Fitting a two-helix minibinder to a bacterial MoaD/ThiS protein

Just before the three glycines that end this bacterial MoaD/ThiS family protein sits a valine. It offers a binder both a greasy side chain to lean on and backbone groups to hydrogen bond with.

The target sequence: MKITVESLGLPTLSAVIGKRTEIALEAGTVADLVRHLTGRFGPKARQVLLDGDGNLDLTIQVMLNEEGFISRDELPRRLLKEGDHIRFMLLVGGG

The 69-residue starting binder: MSKSDVVDKLLIAYNKTHREIRRLAKEYLKENPDLSKKSAKKFRKEVRDFLRIFRSEFLDLVLEIFRSN

Folding the sequences together gives this model.
Amino acid sequence: MKITVESLGLPTLSAVIGKRTEIALEAGTVADLVRHLTGRFGPKARQVLLDGDGNLDLTIQVMLNEEGFISRDELPRRLLKEGDHIRFMLLVGGG
Amino acid sequence: MSKSDVVDKLLIAYNKTHREIRRLAKEYLKENPDLSKKSAKKFRKEVRDFLRIFRSEFLDLVLEIFRSN
């Protein structure tokens, strides 16, 4: 399936994966997409997206389409479908 | 200008403002060591509560921008 990935307020990530990029992915969750991105684009993507424990960094917000923001606990449960648009945003003050 | 371009700029402005408010609040407390423990604690709580509301309202704004026609 094909997923549109967009980075907002994240110039370091945009420089690595592009501001808006189409990703081919097998059926999976939003967490699977994060894992794919860090695997494919390497240490710079990992450094921006993940904390020291390998979880999504607290400053990163994830929006699915126009539905709303996905909580960190929901990432491994939220299934992706063909044509989904995932936005990663930097937003300080989480936690 | 696209929705994504506007949101990109708004995120940068939000993050800069949030960090600056936190920095100035800490600086105020450092420059005013004569404040009572009660007053200092109240000020920290008020700043923290404001920043929590500011973040929540900003997220709502971002979502509304993408939902608008």

That valine is the target's V92, next to a hydrophobic strand carrying M89 and L91. The binder's first helix ran from the target's E6 to this tail, while its second covered the strand and reached the target's M63 and F69. All structures and binding changes here were predicted by computation, and none was confirmed by measurement. Each mutant was made from the best design so far, and every change named is in the binder.

For the binder carrying V62→F/F66→K, predicted association was strongly disfavored relative to the starting design. Binder F66 had nestled among the target's L8, M63, R87 and M89. Lysine gave up that packing and put a positive charge near R87, a plausible penalty. The larger F62 kept the target's M89 but lost its F69, so either change could have hurt.

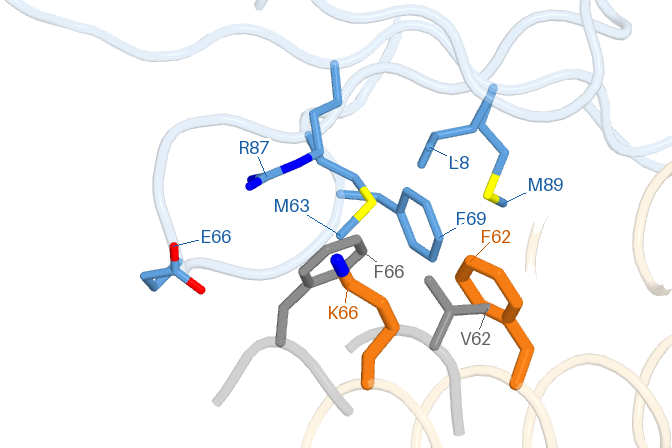
F66→K and V62→F beside the target's L8, M63, F69, R87 and M89, with old side chains gray, new ones orange and target residues blue. These views use one predicted model apiece and draw its polar contacts as dashes; the text goes by what most predictions agree on, which may be fewer bonds.

S4→K/R67→A was predicted to make the binder far less potent. Lysine traded serine's hydrogen bond to the target's E6 for packing and a bond to the backbone of target S7. Alanine could not replace the hydrogen bonds from binder R67 to the backbone of target E66 and E67, which may have loosened that end of the interface.

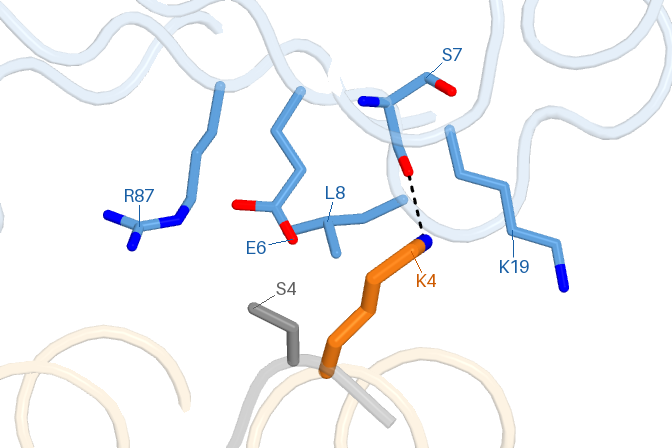
S4→K beside the target's E6, S7, L8 and K19.

Next came S4→R/R19→K, and the computed verdict was neutral. Arginine formed a salt bridge with the target's E6 but also sat near its positive K19, which lost its bridge to binder D8. Binder position 19 only grazed the target either way. Since a long cation was tolerated at position 4 here, R67→A became the likelier culprit in the previous mutant.

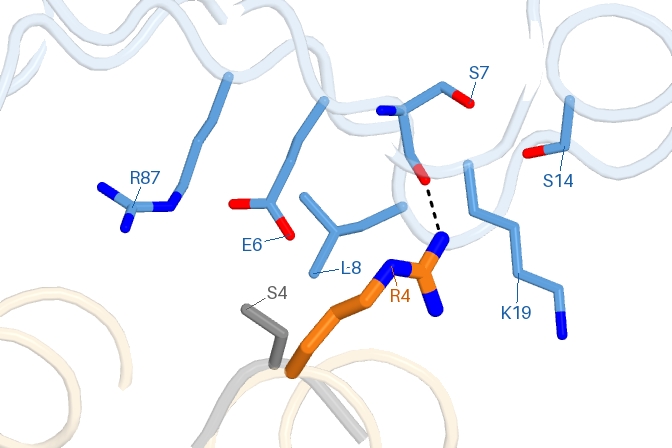
S4→R beside the target's E6, S7, L8 and K19.

Predicted affinity was maintained after D8→S/R55→N. Serine kept aspartate's hydrogen bond to the backbone of target G9, though not the salt bridge with target K19. Asparagine hardly reached the target's L91-to-G94 stretch, where arginine had packed and hydrogen bonded. Neither the bridge nor arginine's reach appeared essential.

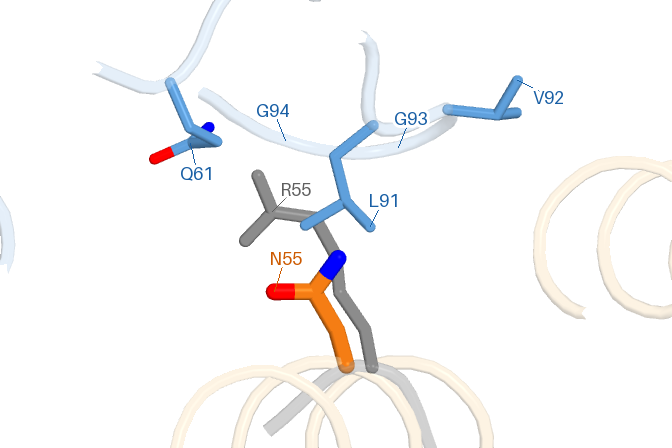
R55→N beside the target's L91, V92, G93 and G94.

With L11→V/H18→A, modelled binding held steady. The smaller valine still touched the target's G9 and M89, and binder V7 picked up the contact with target L8 that leucine had made. Alanine gave up histidine's packing against target V92. The starting design remained the best design so far.

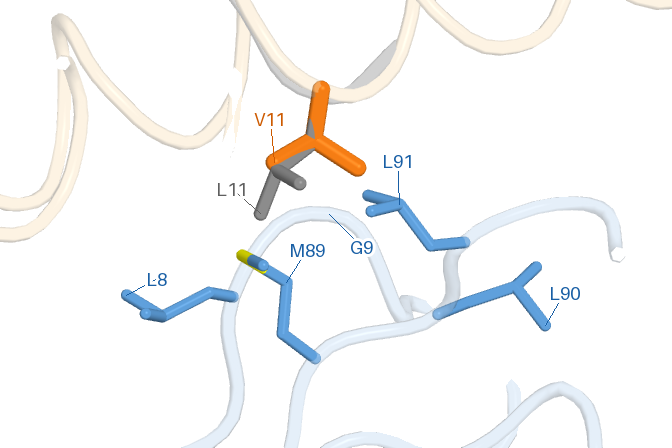
L11→V beside the target's L8, G9 and M89.

For L11→H/L59→F, predicted association was heavily disfavored, and the mutant could not be placed on the target with confidence. The leucines had lain against the target's L8, G9 and M89 and its F69 and L91, respectively. A polar ring might suit the first patch poorly, or a bulky one crowd the second, but there were no reliable contacts to check.

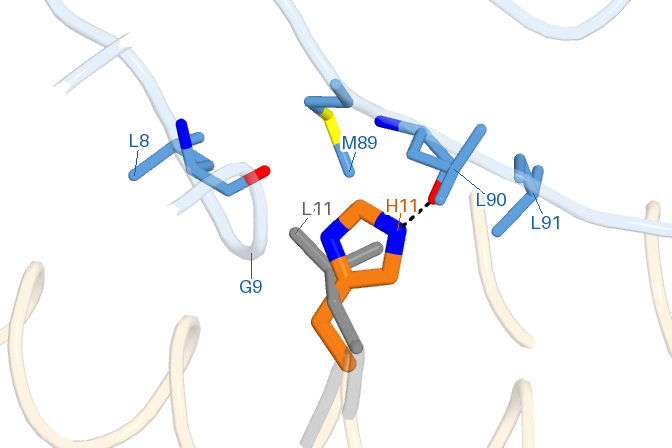
L11→H beside the target's L8, G9 and M89.

L59→E/L63→I left the binder about equally potent in the predictions. Glutamate still lay against the target's F69 and L91, presumably using the nonpolar stem of its side chain. Isoleucine, similar in size and greasiness to leucine, kept the target's M63 and G68 and added F69.

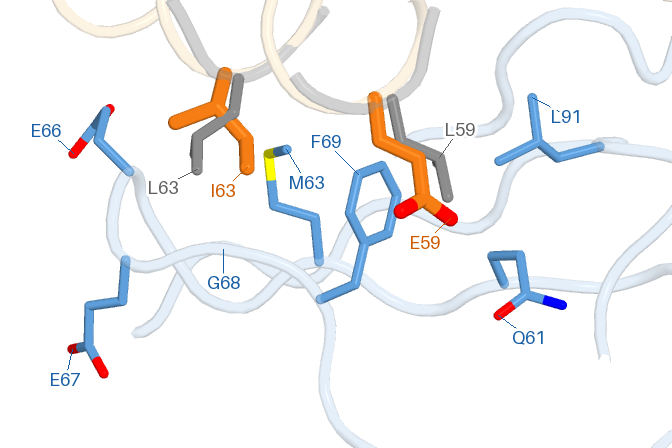
L63→I and L59→E beside the target's M63, G68, F69 and L91.

The computed verdict on R55→Q/F66→D was a loss. Glutamine preserved arginine's packing on target L91 and its bond to the V92 backbone. Aspartate formed a salt bridge with target R87 but abandoned phenylalanine's hydrophobic contacts. Both charges had now appeared at binder position 66 in weaker mutants, suggesting that covering this patch mattered more than pairing with R87.

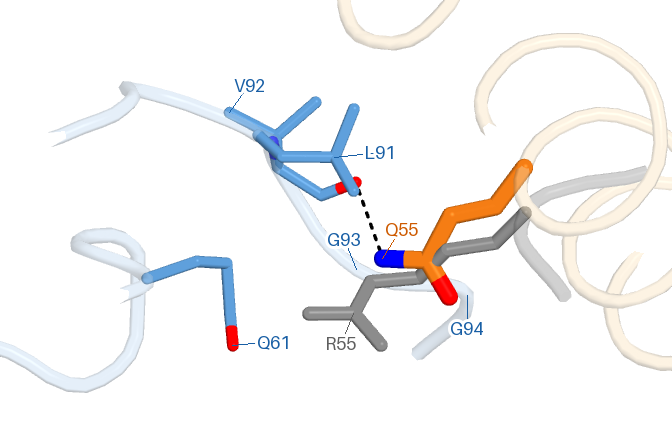
R55→Q beside the target's Q61, L91, V92 and G93.

Predicted affinity increased after L11→V/Y14→R, and this became the best design so far. Valine again sat on the target's G9 and M89, with binder V7 covering target L8. Arginine, like tyrosine, packed against target L91 and bonded to the V92 backbone, while binder R19 gained contact with V92. The earlier neutral mutant with L11→V hints that arginine helped, although it also carried H18→A, so the credit remains uncertain.

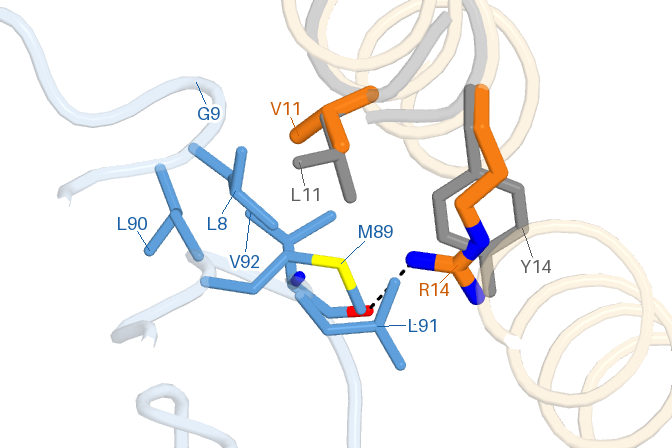
L11→V and Y14→R beside the target's G9, M89, L91 and V92.

With I12→F/L59→M, modelled binding improved, and both changes were carried forward. Methionine retained leucine's contacts with the target's F69 and L91 and added Q61, perhaps because its flexible chain could follow the surface further. Neither residue at binder position 12 touched the target consistently, so the contacts cannot tell us what phenylalanine contributed.

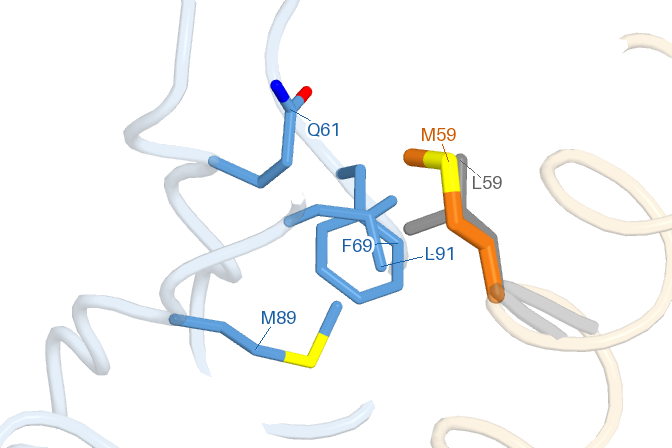
L59→M beside the target's Q61, F69 and L91.

For H18→Y/L63→R, predicted association was far less favorable than for the best design so far, and no reliable binding arrangement emerged. Histidine had rested on the target's V92 and G93, and leucine on its M63, E66 and G68. The larger replacements may not have fitted, even with acidic target residues near the arginine.

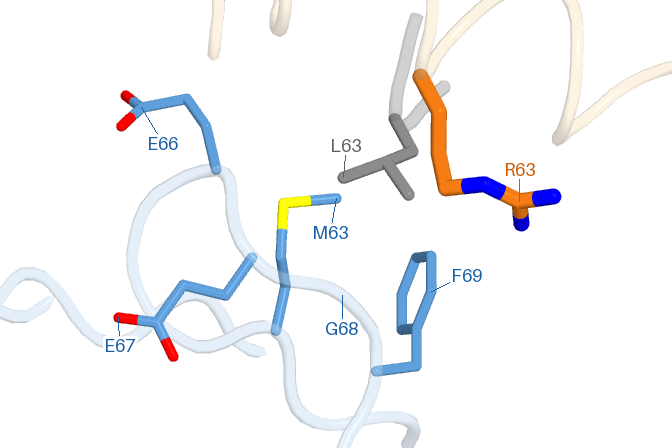
L63→R, laid onto the earlier design's pose, beside the target's M63, E66, E67 and G68.

A13→L/R22→N was predicted to make the binder more potent, and it became the best design so far. Binder position 13 had no lasting target contact before or after. Arginine had brushed the target's G95, and asparagine only brushed G94 and G95. These contacts do not explain the gain.

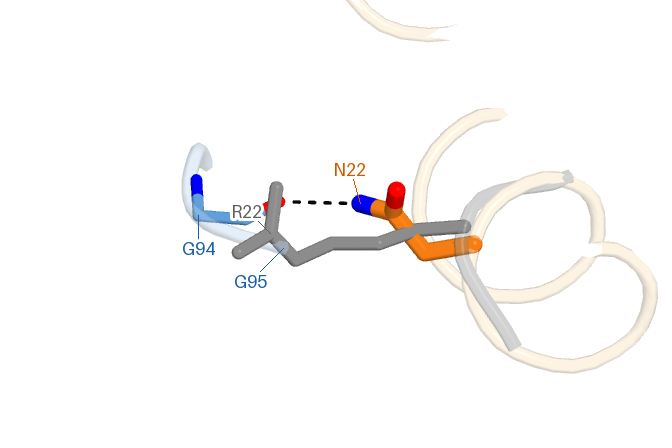
R22→N beside the target's G94 and G95.

N15→L/R55→T drew a neutral computed verdict. Leucine still packed against target V92 but could not make asparagine's hydrogen bonds to the L90 and V92 backbone. Threonine lost arginine's bond to target Q61, kept L91 and touched G94. Nonpolar contact may have made up for the missing bonds, and neither change was kept.

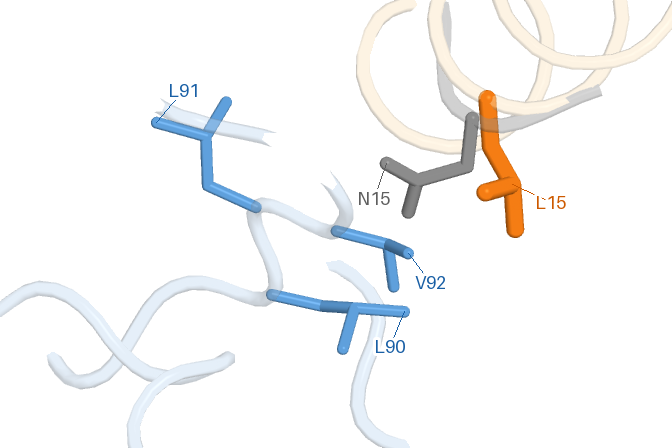
N15→L beside the target's L90, L91 and V92.

Predicted affinity fell sharply after V7→I/L63→D. Isoleucine scarcely touched the target's L8, where valine had packed. Aspartate left the target's E66 and G68 for F69, and binder R67 lost its bond to the E66 backbone. A negative charge near the target's E66 and E67 could be unwelcome, though the two changes were not tested separately.

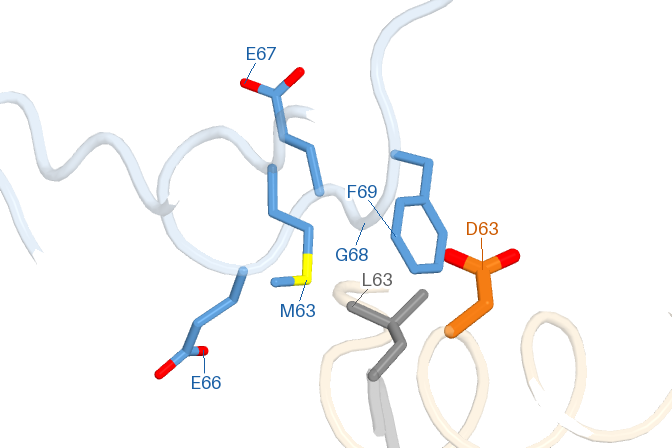
L63→D beside the target's E66, E67, G68 and F69.

With N22→R/K26→R, modelled binding weakened greatly, and the complex had no dependable arrangement. Both original residues had merely skimmed the end of the target's glycine tail. Earlier designs had bound in the models with arginine at position 22, so that residue alone is no obvious explanation, and the old contacts offer none either.

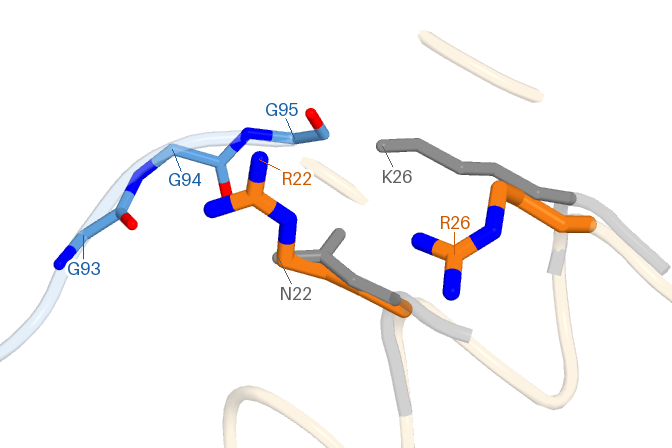
N22→R and K26→R, laid onto the earlier design's pose, beside the target's G93, G94 and G95.

For V11→M/R19→M, predicted association was strongly disfavored. Binder M11 added the target's L90 and L91 to valine's contacts, and M19 touched target V92 as arginine had. Meanwhile, binder F58 lost target M89 and binder M59 lost target Q61. The longer side chain at position 11 may have displaced the second helix, gaining contacts at its neighbors' expense.

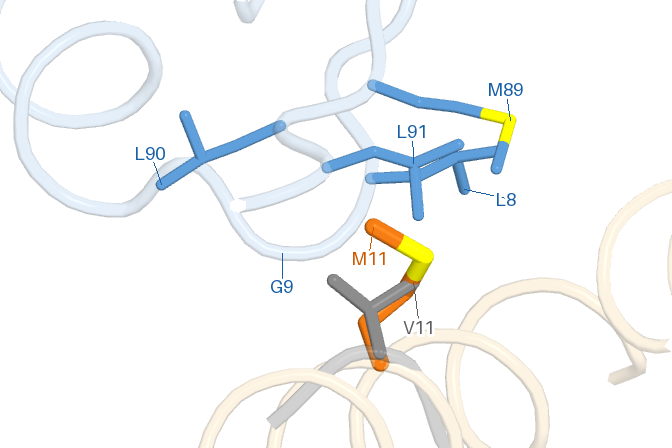
V11→M beside the target's G9, M89, L90 and L91.

R14→Y/L63→F was expected to leave the binder much less potent. Tyrosine kept target L91 but lacked arginine's bond to the V92 backbone. Phenylalanine shifted from the target's E66 and G68 to E67 and G68, and binder F58 again lost target M89. The result fits a preference for arginine at position 14, a poor fit for a ring at 63, or both.

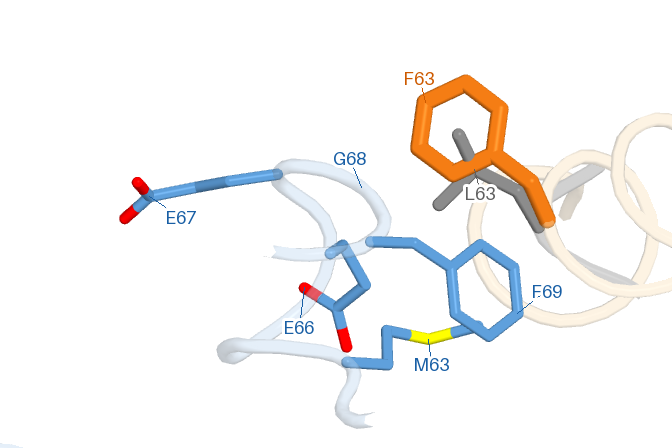
L63→F beside the target's E66, E67 and G68.

The computed verdict on D8→Q/F58→Y was a large loss, with no trustworthy placement on the target. Aspartate had bonded to the target's G9 backbone and K19, while phenylalanine had covered its M89 and L91. Because serine had been tolerated at binder position 8, the missing charge seems an insufficient explanation. Glutamine's length, or tyrosine's hydroxyl against a greasy patch, may have been responsible.

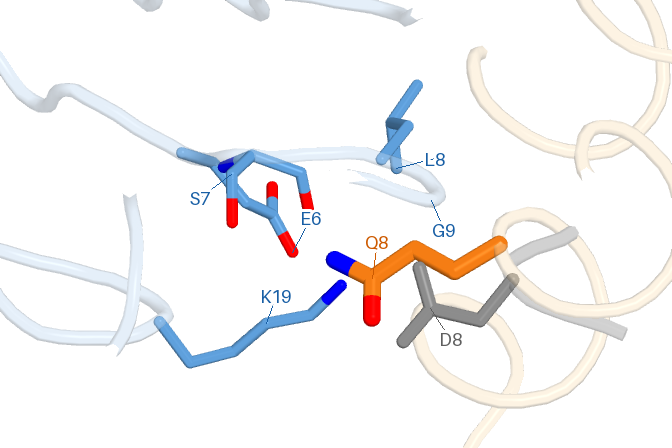
D8→Q, laid onto the earlier design's pose, beside the target's L8, G9 and K19.

The overall best design carried L11→V/I12→F/A13→L/Y14→R/R22→N/L59→M. It was predicted to bind far better than the starting design, with a confidently modelled interface.

Its sequence: MSKSDVVDKLVFLRNKTHREINRLAKEYLKENPDLSKKSAKKFRKEVRDFLRIFRSEFMDLVLEIFRSN

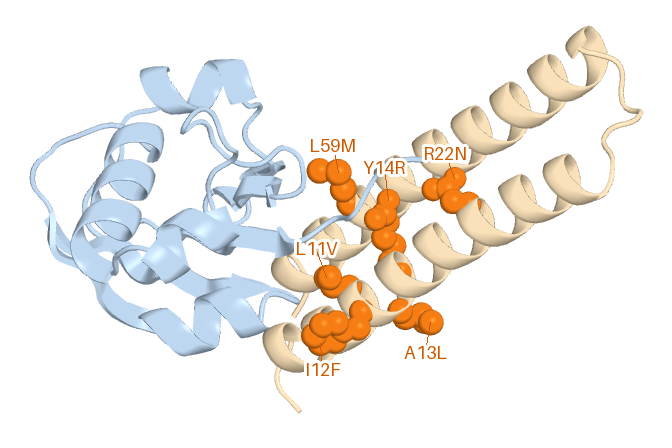
The whole final complex, with the target pale blue, the binder pale orange and side chains that differ from the start as orange spheres.

Because the changes came in pairs, preferences at single positions remain inferences. The predictions favor a binder that covers the target's M89 and L91 with well-fitted nonpolar side chains: compact valine at binder position 11, phenylalanine at 58, methionine at 59 and valine at 62. They also favor phenylalanine at 66 against the target's L8, M63 and R87, and leucine or isoleucine at 63 beside the target's G68.

Around that core, the favored design bonds to the target's backbone, with D8 reaching G9, R14 and N15 reaching V92, and R67 reaching E66 and E67. Binder positions 4, 15 and 55 accepted other side chains, as did 8 with serine. The predictions argue against a charge at 66, a charge or aromatic ring at 63, histidine or methionine at 11, and stripping away R67. On this surface, they favor a close fit over simply adding bulk or salt bridges.